The target was an Hpt domain-containing protein from Rhodobacterales: MIDWAQVDELRDDMGDAFADIVAVFLEEVTEGLAQLDDCNDDGALAAGLHFLKGAALNLGFRDFATLCAEGEHQANAGRGGQVDLAAIRRCHATSREQFLAGLAQRAA

The starting nanobody, numbered sequentially like the target, was: QVQLQESGGGLVQAGGSLRLSCAVSGIDVSGAIMYWYRQAPGKQRELVAIILPLNKVVYADSAKGRFTISRDNTKNTVYLQMDNLKPEDTAVYYCNAQDSEGSYWGQGTQVTVSS

Co-folded model of the target and the binder:
């Protein structure tokens, strides 16, 4: 689910730069997800999930950010092996699809 | 306790350069989205530049080609290099940090560009 109030706040704050910022945030989240595949310890995994949480909140990816926060907590507790990365990736895919569709509808 | 401290402002002639610094404590800039804004007298605050944790950057049109945002994670500091300054760049410049817990502002540093 997308927090469209947050997205509208970003649009108001960024003005003409909004489209560029959205594109950059989307790329940042995609690259951050890909970098999770390279995490070999709980510290690296926690840092990656913390980053994804922060970047995703700007796009209003509320459910995705919540899963990243939960995974970060697990990794910080030494249970990085229990983080459900597949669920995180699925939530990202759903969030991105909903976000792009919603942006197209709100722009029209 | 999160604190942001801008420095490096001052008076400079048109065509000159300044480098602003934003020293951050209380959070790691490496995991935060870092912004520079400016506000001229009688005007609304406007975006200047953004740097994201993976070092992607966004610039306002007024800054493109002249300003460069950068980050030094070891010093927990963000910079704004401003070249070819114009009188229209005169403003108070603020840094802003945003993470999952909040949005934090510095007190600002004055930049004055004389013609």
């Amino acid at each position: 689910m997308i927090d469209w109030a947050q997205v509208d706040e970003l649009r108001d704050d960024m003005g003409d730069a909004f489209a560029d910022i959205v594109a950059v945030f989307l790329e940042e989240v995609t690259e951050g997800l890909a970098q999770l595949d390279d995490c070999n310890d709980d510290g690296a995994l926690a840092a990656g999930l913390h980053f994804l949480k922060g970047a995703a909140l700007n796009l209003g990816f509320r459910d995705f950010a919540t899963l990243c926060a939960e995974g970060e907590h697990q990794a910080n507790a030494g249970r990085g092996g229990q983080v459900d990365l597949a669920a995180i990736r699925r939530c990202h895919a759903t969030s991105r699809e909903q976000f792009l569709a919603g942006l197209a509808q709100r722009a029209a | 306790q999160v604190q942001l401290q801008e420095s490096g402002g001052g008076l400079v002639q048109a065509g000159g350069s300044l480098r602003l610094s934003c020293a951050v404590s209380g959070i790691d800039v490496s995991g935060a989205i870092m912004y520079w804004y400016r506000q001229a007298p009688g005007k609304q605050r406007e975006l200047v530049a953004i740097i994201l944790p993976l070092n992607k950057v966004v610039y306002a049109d007024s800054a493109k080609g002249r300003f460069t945002i950068s980050r030094d994670n070891t010093k927990n500091t963000v910079y704004l290099q401003m070249d070819n300054l114009k009188p229209e760049d005169t403003a108070v410049y603020y840094c802003n940090a945003q993470d999952s817990e909040g949005s934090y502002w510095g007190q600002g540093t004055q930049v004055t560009v004389s013609s």

All structures and binding outcomes here were predicted by a model, and none was measured experimentally.

The first mutant, G31->D + K56->Y, was far inferior to the starting design by the score. Binder G31, in CDR1, had only brushed target H50, whereas K56, in CDR2, had lain against target V24, E27 and E28 and formed a salt bridge with E31. Tyrosine cannot supply that charge, but the mutant could not be placed reliably, and neither swap could be singled out.

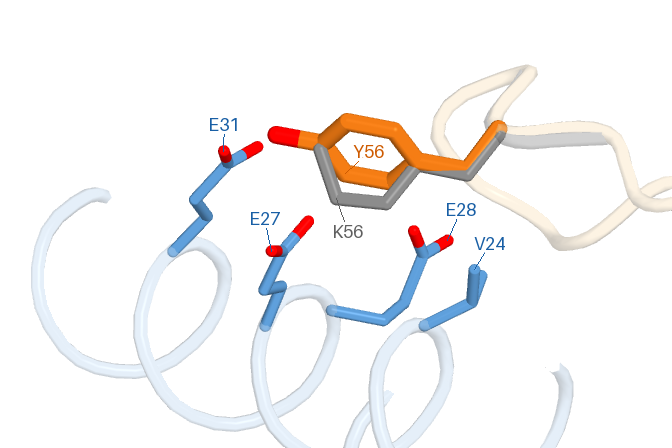
K56->Y is overlaid on the earlier pose beside target V24, E27, E28 and E31, with the old side chain gray, the new one orange and target residues blue. These views use one predicted model apiece and draw its polar contacts as dashes; only those that persist from model to model count as bonds in the text.

With G31->R + L52->K, predicted affinity fell sharply. Binder L52, in CDR2, had rested on target V24, F25 and E28. Burying a charge against valine and phenylalanine was plausibly costly, although no dependable pose emerged and the arginine may have contributed.

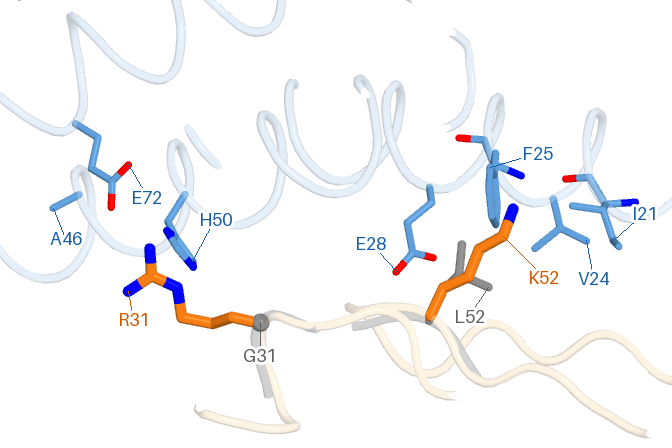
G31->R + L52->K is overlaid on the earlier pose, with target V24, F25, E28 and H50 among the residues drawn.

G31->K + K56->T was predicted to be strongly deleterious, and its binding mode was uncertain. Threonine removed the charge that had paired with target E31. However, every mutant so far had also replaced the binder's small, flexible G31 with a charged residue, which was an equally possible cause.

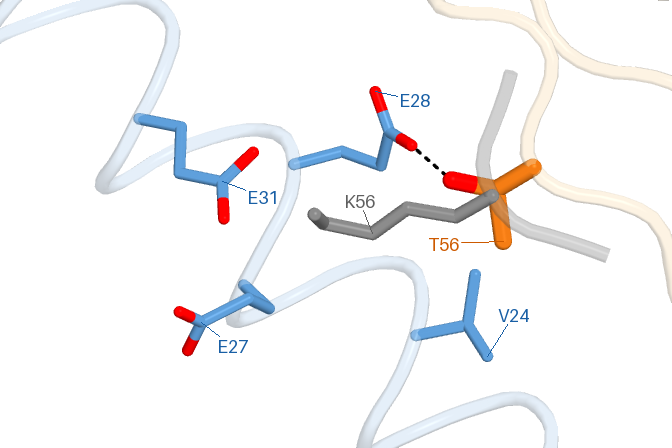
K56->T is shown with target V24, E27, E28 and E31.

V58->A improved the modelled interface and became the baseline. In CDR2, the alanine kept the valine's contacts with target I21 and V24 and added D20, suggesting that a smaller side chain let this helix sit closer. Binder I50 reached target F25, and framework D61 gained a backbone hydrogen bond with target D16. In exchange, binder Y35 lost its hydrogen bond to target N58, and binder L54 left target F51.

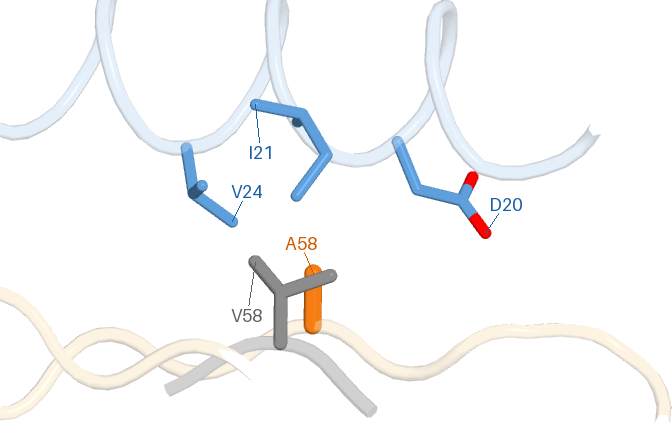
V58->A is shown with target D20, I21 and V24.

Predicted affinity rose with E101->D, which was also carried forward. The CDR3 glutamate had made no lasting contact, and the shorter aspartate only grazed target H50, while binder L54 regained target F51. These small changes did not clearly explain the gain.

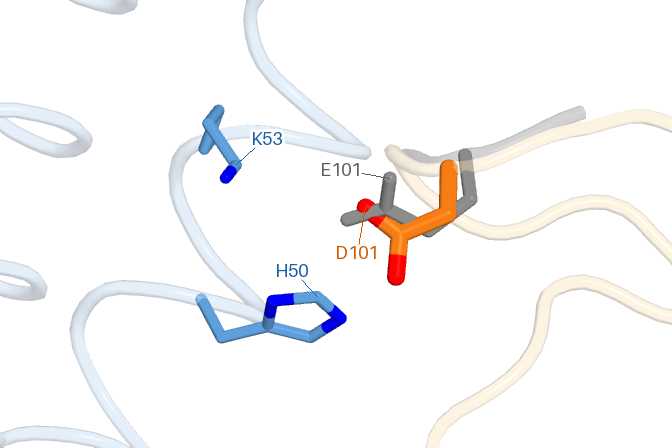
E101->D is shown with target H50 and K53.

V57->T was predicted to be neutral and was not kept. Both of these similarly shaped side chains merely skimmed target V24 from CDR2, so the added hydroxyl probably had little to act on.

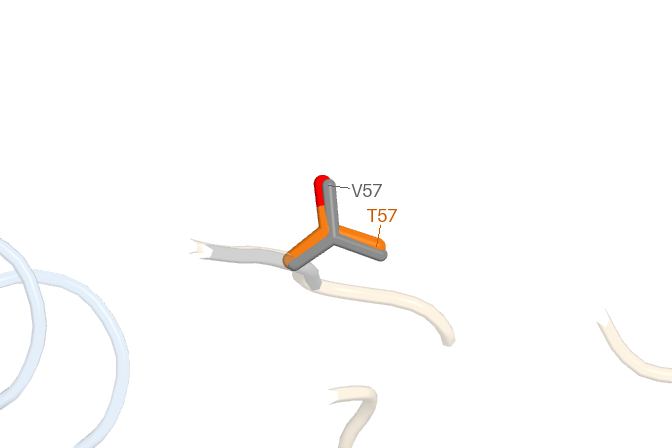
V57->T is shown, with no target residue near enough to draw.

The N55->G mutant was inferior by the score. The CDR2 asparagine had no stable partner on the target, and glycine made only a glancing contact with target E28. The contacts offered no explanation, though glycine may have loosened the loop.

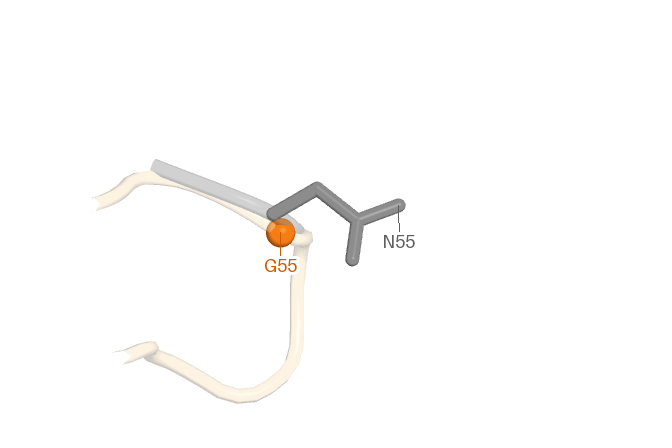
N55->G is shown, with no target residue near enough to draw.

K56->Y + S100->L was predicted to be highly deleterious. Binder S100, in CDR3, had hydrogen-bonded to target H50 and K53. Leucine is bulkier and has no hydroxyl, and tyrosine again removed the lysine's charge. Without a trustworthy pose, their effects could not be separated.

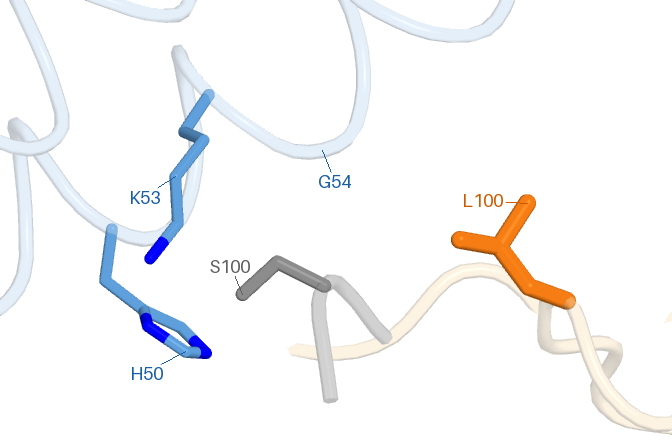
S100->L is overlaid on the earlier pose beside target H50, K53 and G54.

With L54->F, the modelled interface deteriorated. The CDR2 ring kept the leucine's backbone hydrogen bond to target E28 and its packing on E28, E31, Q35 and F51, and also reached G32. However, binder K56 lost its salt bridge to target E31, and binder D61 its hydrogen bond to target D16. In this setting, the larger side chain seemed to be accommodated at the expense of other contacts.

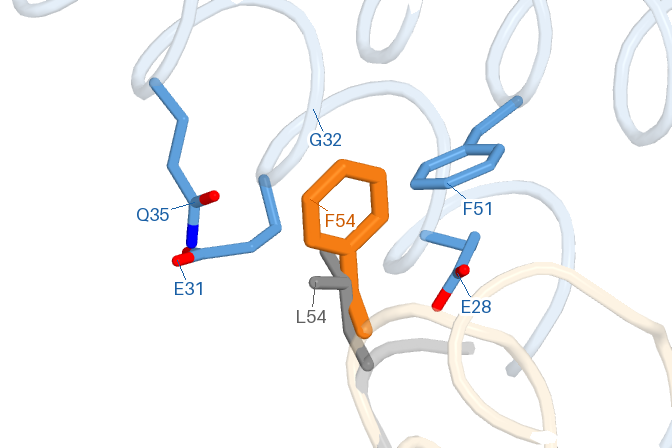
L54->F is shown with target E28, E31, G32, Q35 and F51.

Predicted affinity fell steeply for L52->W + K56->D. Tryptophan extended the leucine's footprint to target I21 and F51, and binder D99 gained a hydrogen bond to target H50, but binder I50, L54 and A58 each lost packing. The new aspartate gave up the salt bridge and placed a negative charge beside target E27 and E28. Crowding and repulsion were both plausible causes.

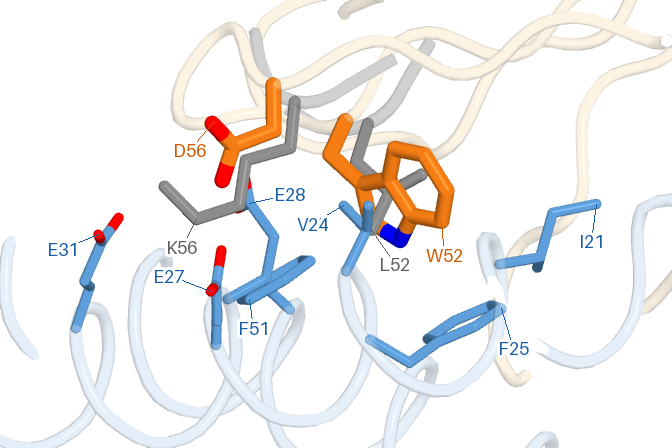
L52->W + K56->D is shown with target I21, V24, F25, E27, E28, E31 and F51.

I33->V was far inferior to the baseline by the score. The CDR1 valine still touched target F25, as isoleucine had, and the hydrogen bond to target N58 passed from binder Q98 to Y35. The shorter side chain may have underfilled a hydrophobic space, but the contacts hardly accounted for so large a loss.

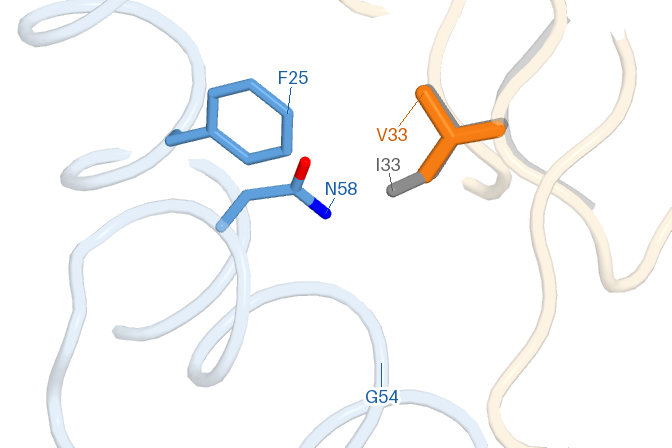
I33->V is shown with target F25, G54 and N58.

The modelled interface deteriorated severely with L52->Y, and no reliable pose was found. This swap isolated position 52. Together with the lysine and tryptophan mutants, it suggested that the space against target V24, F25 and E28 suited a compact aliphatic side chain better than a ring or a charge.

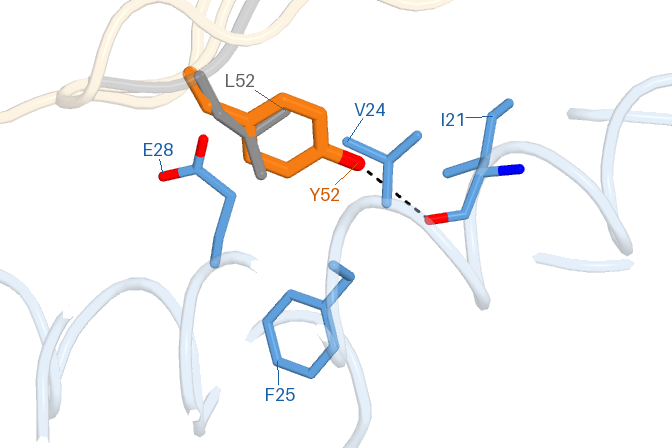
L52->Y is shown with target I21, V24, F25 and E28.

K56->I + V57->Y was predicted to be deleterious. Isoleucine preserved the packing on target V24, E27 and E28, but offered these acids no polar partner and lost the bridge to E31. The tyrosine, like the valine before it, scarcely reached target V24. Binder A58 also withdrew from target D20 and I21, and binder D61 lost its hydrogen bond to target D16.

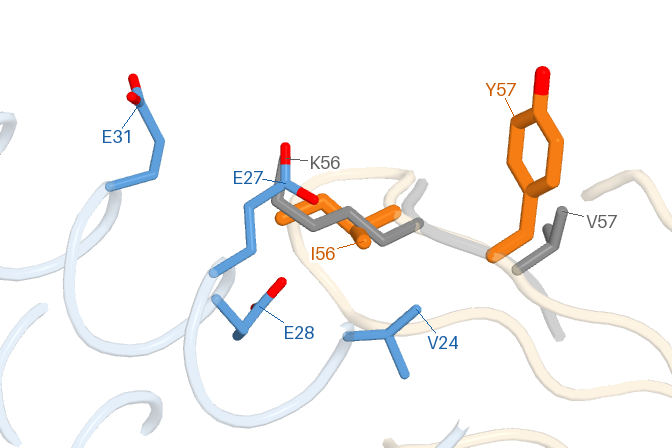
K56->I + V57->Y is shown with target V24, E27, E28 and E31.

For P53->M + L54->G, predicted affinity fell markedly, and the model could not settle on a pose. Both original binder residues had contacted target F51, with the leucine also covering E28, E31 and Q35. Removing a rigid proline and a large hydrophobic side chain together probably cost CDR2 both shape and packing.

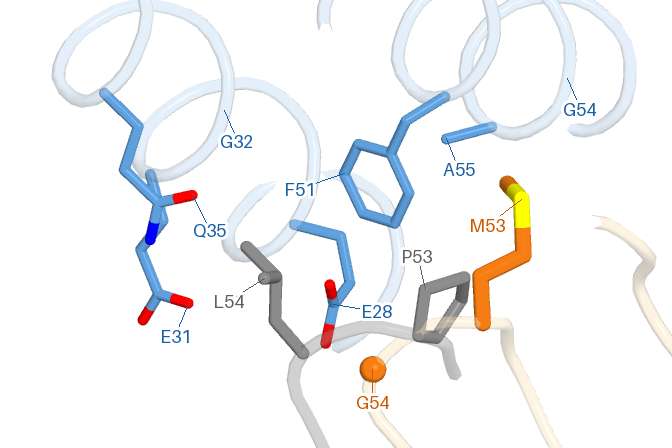
P53->M + L54->G is shown with target E28, E31, G32, Q35, F51, G54 and A55.

Y35->W + S100->A was superior by the score and became the baseline. In CDR1, tryptophan kept the tyrosine's contact with target M14 and extended to F25. Alanine still lay against target K53 but gave up the serine's hydrogen bonds. Binder L54 and A58 lost some packing, and D61 its hydrogen bond to target D16. Broader hydrophobic coverage may have outweighed these losses, although neither swap was tested alone.

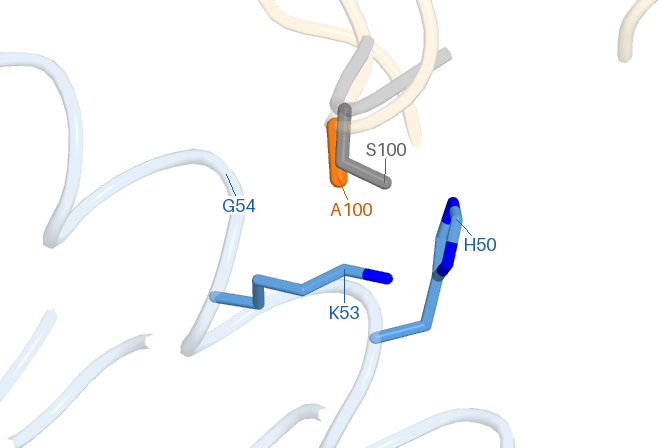
S100->A is shown with target H50, K53 and G54.

D28->T left predicted affinity essentially unchanged and was not retained. Neither residue at this CDR1 position engaged the target steadily, which was consistent with its charge mattering little.

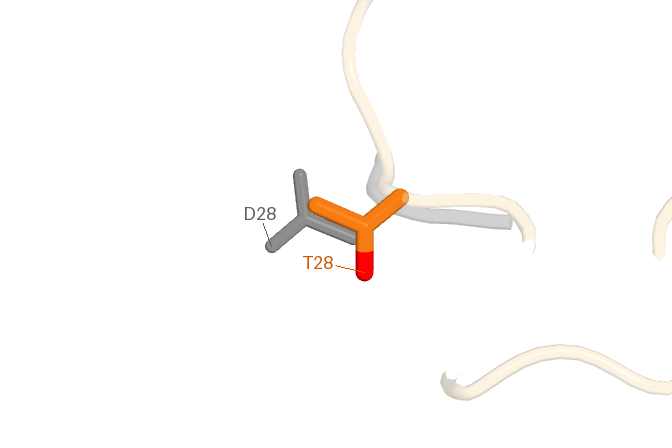
D28->T is shown, with no target residue near enough to draw.

L54->F + K56->S improved the modelled interface, and both swaps entered the baseline. Phenylalanine added target G32 and F51 to the leucine's contacts. Serine gave up target E27 and the E31 salt bridge, but hydrogen-bonded to E28 through both side chain and backbone, and binder N55 gained a backbone hydrogen bond there too. The salt bridge was therefore dispensable. Since L54->F alone had been inferior, the ring may have needed a smaller neighbour, though the baseline had also changed in between.

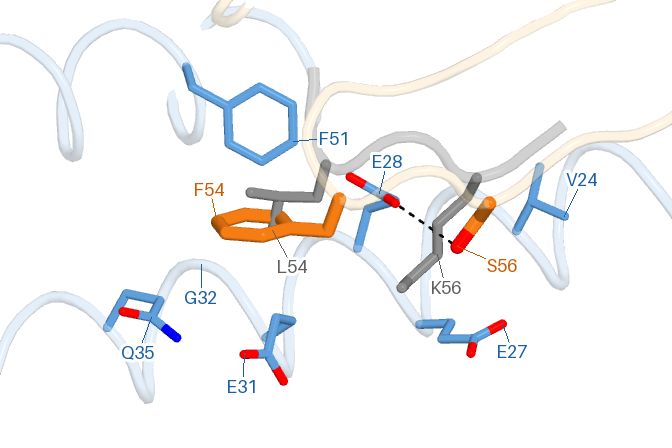
L54->F + K56->S is shown with target V24, E27, E28, E31, G32, Q35 and F51.

A32->F + I33->F + G102->A was predicted to be beneficial and was adopted. Where binder I33 had touched only target F25, F33 also reached target F51, G54 and A55. Binder positions 32, in CDR1, and 102, in CDR3, made no persistent contact before or after. Elsewhere, binder D101 formed a salt bridge with target K53, while A58 recovered target I21 and D61 its hydrogen bond to target D16. Fuller packing at position 33 was the likeliest explanation, but indirect effects of the other swaps remained possible.

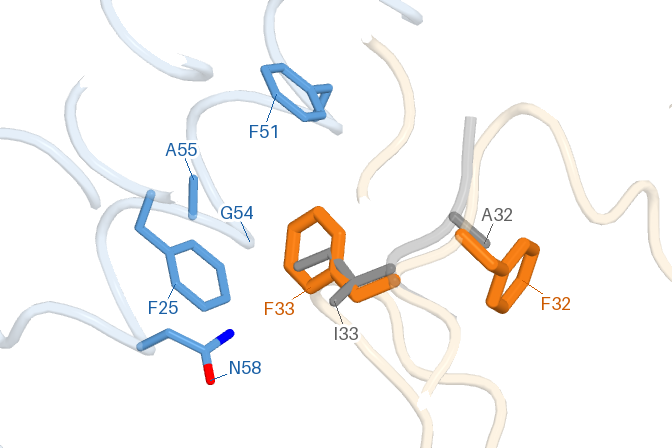
A32->F + I33->F is shown with target F25, F51, G54, A55 and N58.

With F33->R, the modelled interface deteriorated greatly. Arginine kept target F25 and G54 but lost F51 and A55, and binder N55 lost its hydrogen bond to target E28. Taken with the valine mutant, this suggested that the site needed both bulk and nonpolar character.

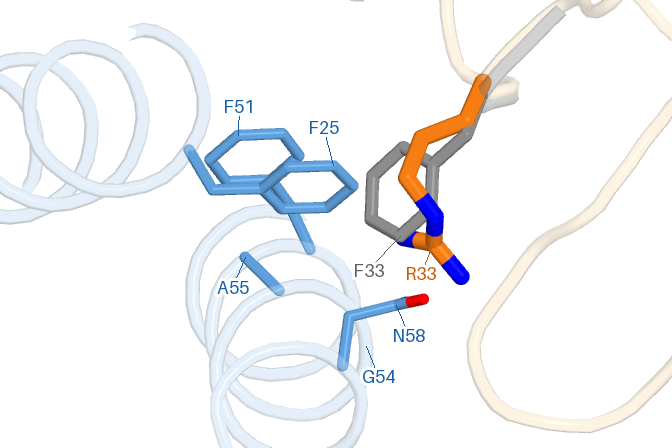
F33->R is shown with target F25, F51, G54, A55 and N58.

The best design thus carried A32->F + I33->F + Y35->W + L54->F + K56->S + V58->A + S100->A + E101->D + G102->A. It was far superior to the starting nanobody by the score, and its interface was predicted with confidence.

Its sequence was: QVQLQESGGGLVQAGGSLRLSCAVSGIDVSGFFMWWYRQAPGKQRELVAIILPFNSVAYADSAKGRFTISRDNTKNTVYLQMDNLKPEDTAVYYCNAQDADASYWGQGTQVTVSS

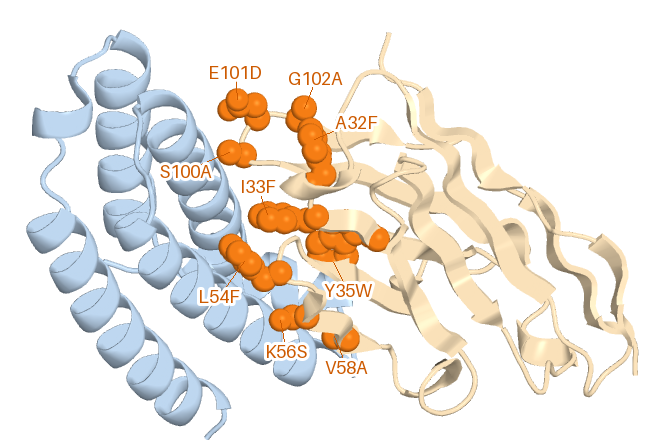
The final complex is shown with the target pale blue, the binder pale orange and the side chains that differ from the start as orange spheres.

Overall, the predictions favored hydrophobic coverage of the target's helical face at M14, I21, V24, F25 and F51. On the binder, this meant aromatic residues at 33 and 35, leucine at 52 and a small alanine at 58, supported by L47, I50 and P53. Phenylalanine at 54 was favored in company with serine at 56, where the loop hydrogen-bonded to target E28. Polar contacts lined the edges, with binder D61 and K64 meeting target D16 and D20, and binder D99 and D101 meeting target H50 and K53 on either side of a small A100.

The predictions argued against valine or arginine at binder position 33, a ring or charge at 52, and glycine at 55. Charged residues at 31, an acid or large hydrophobic residue at 56, leucine at 100 and the joint loss of P53 and L54 were also disfavored, although that evidence came only from combined swaps.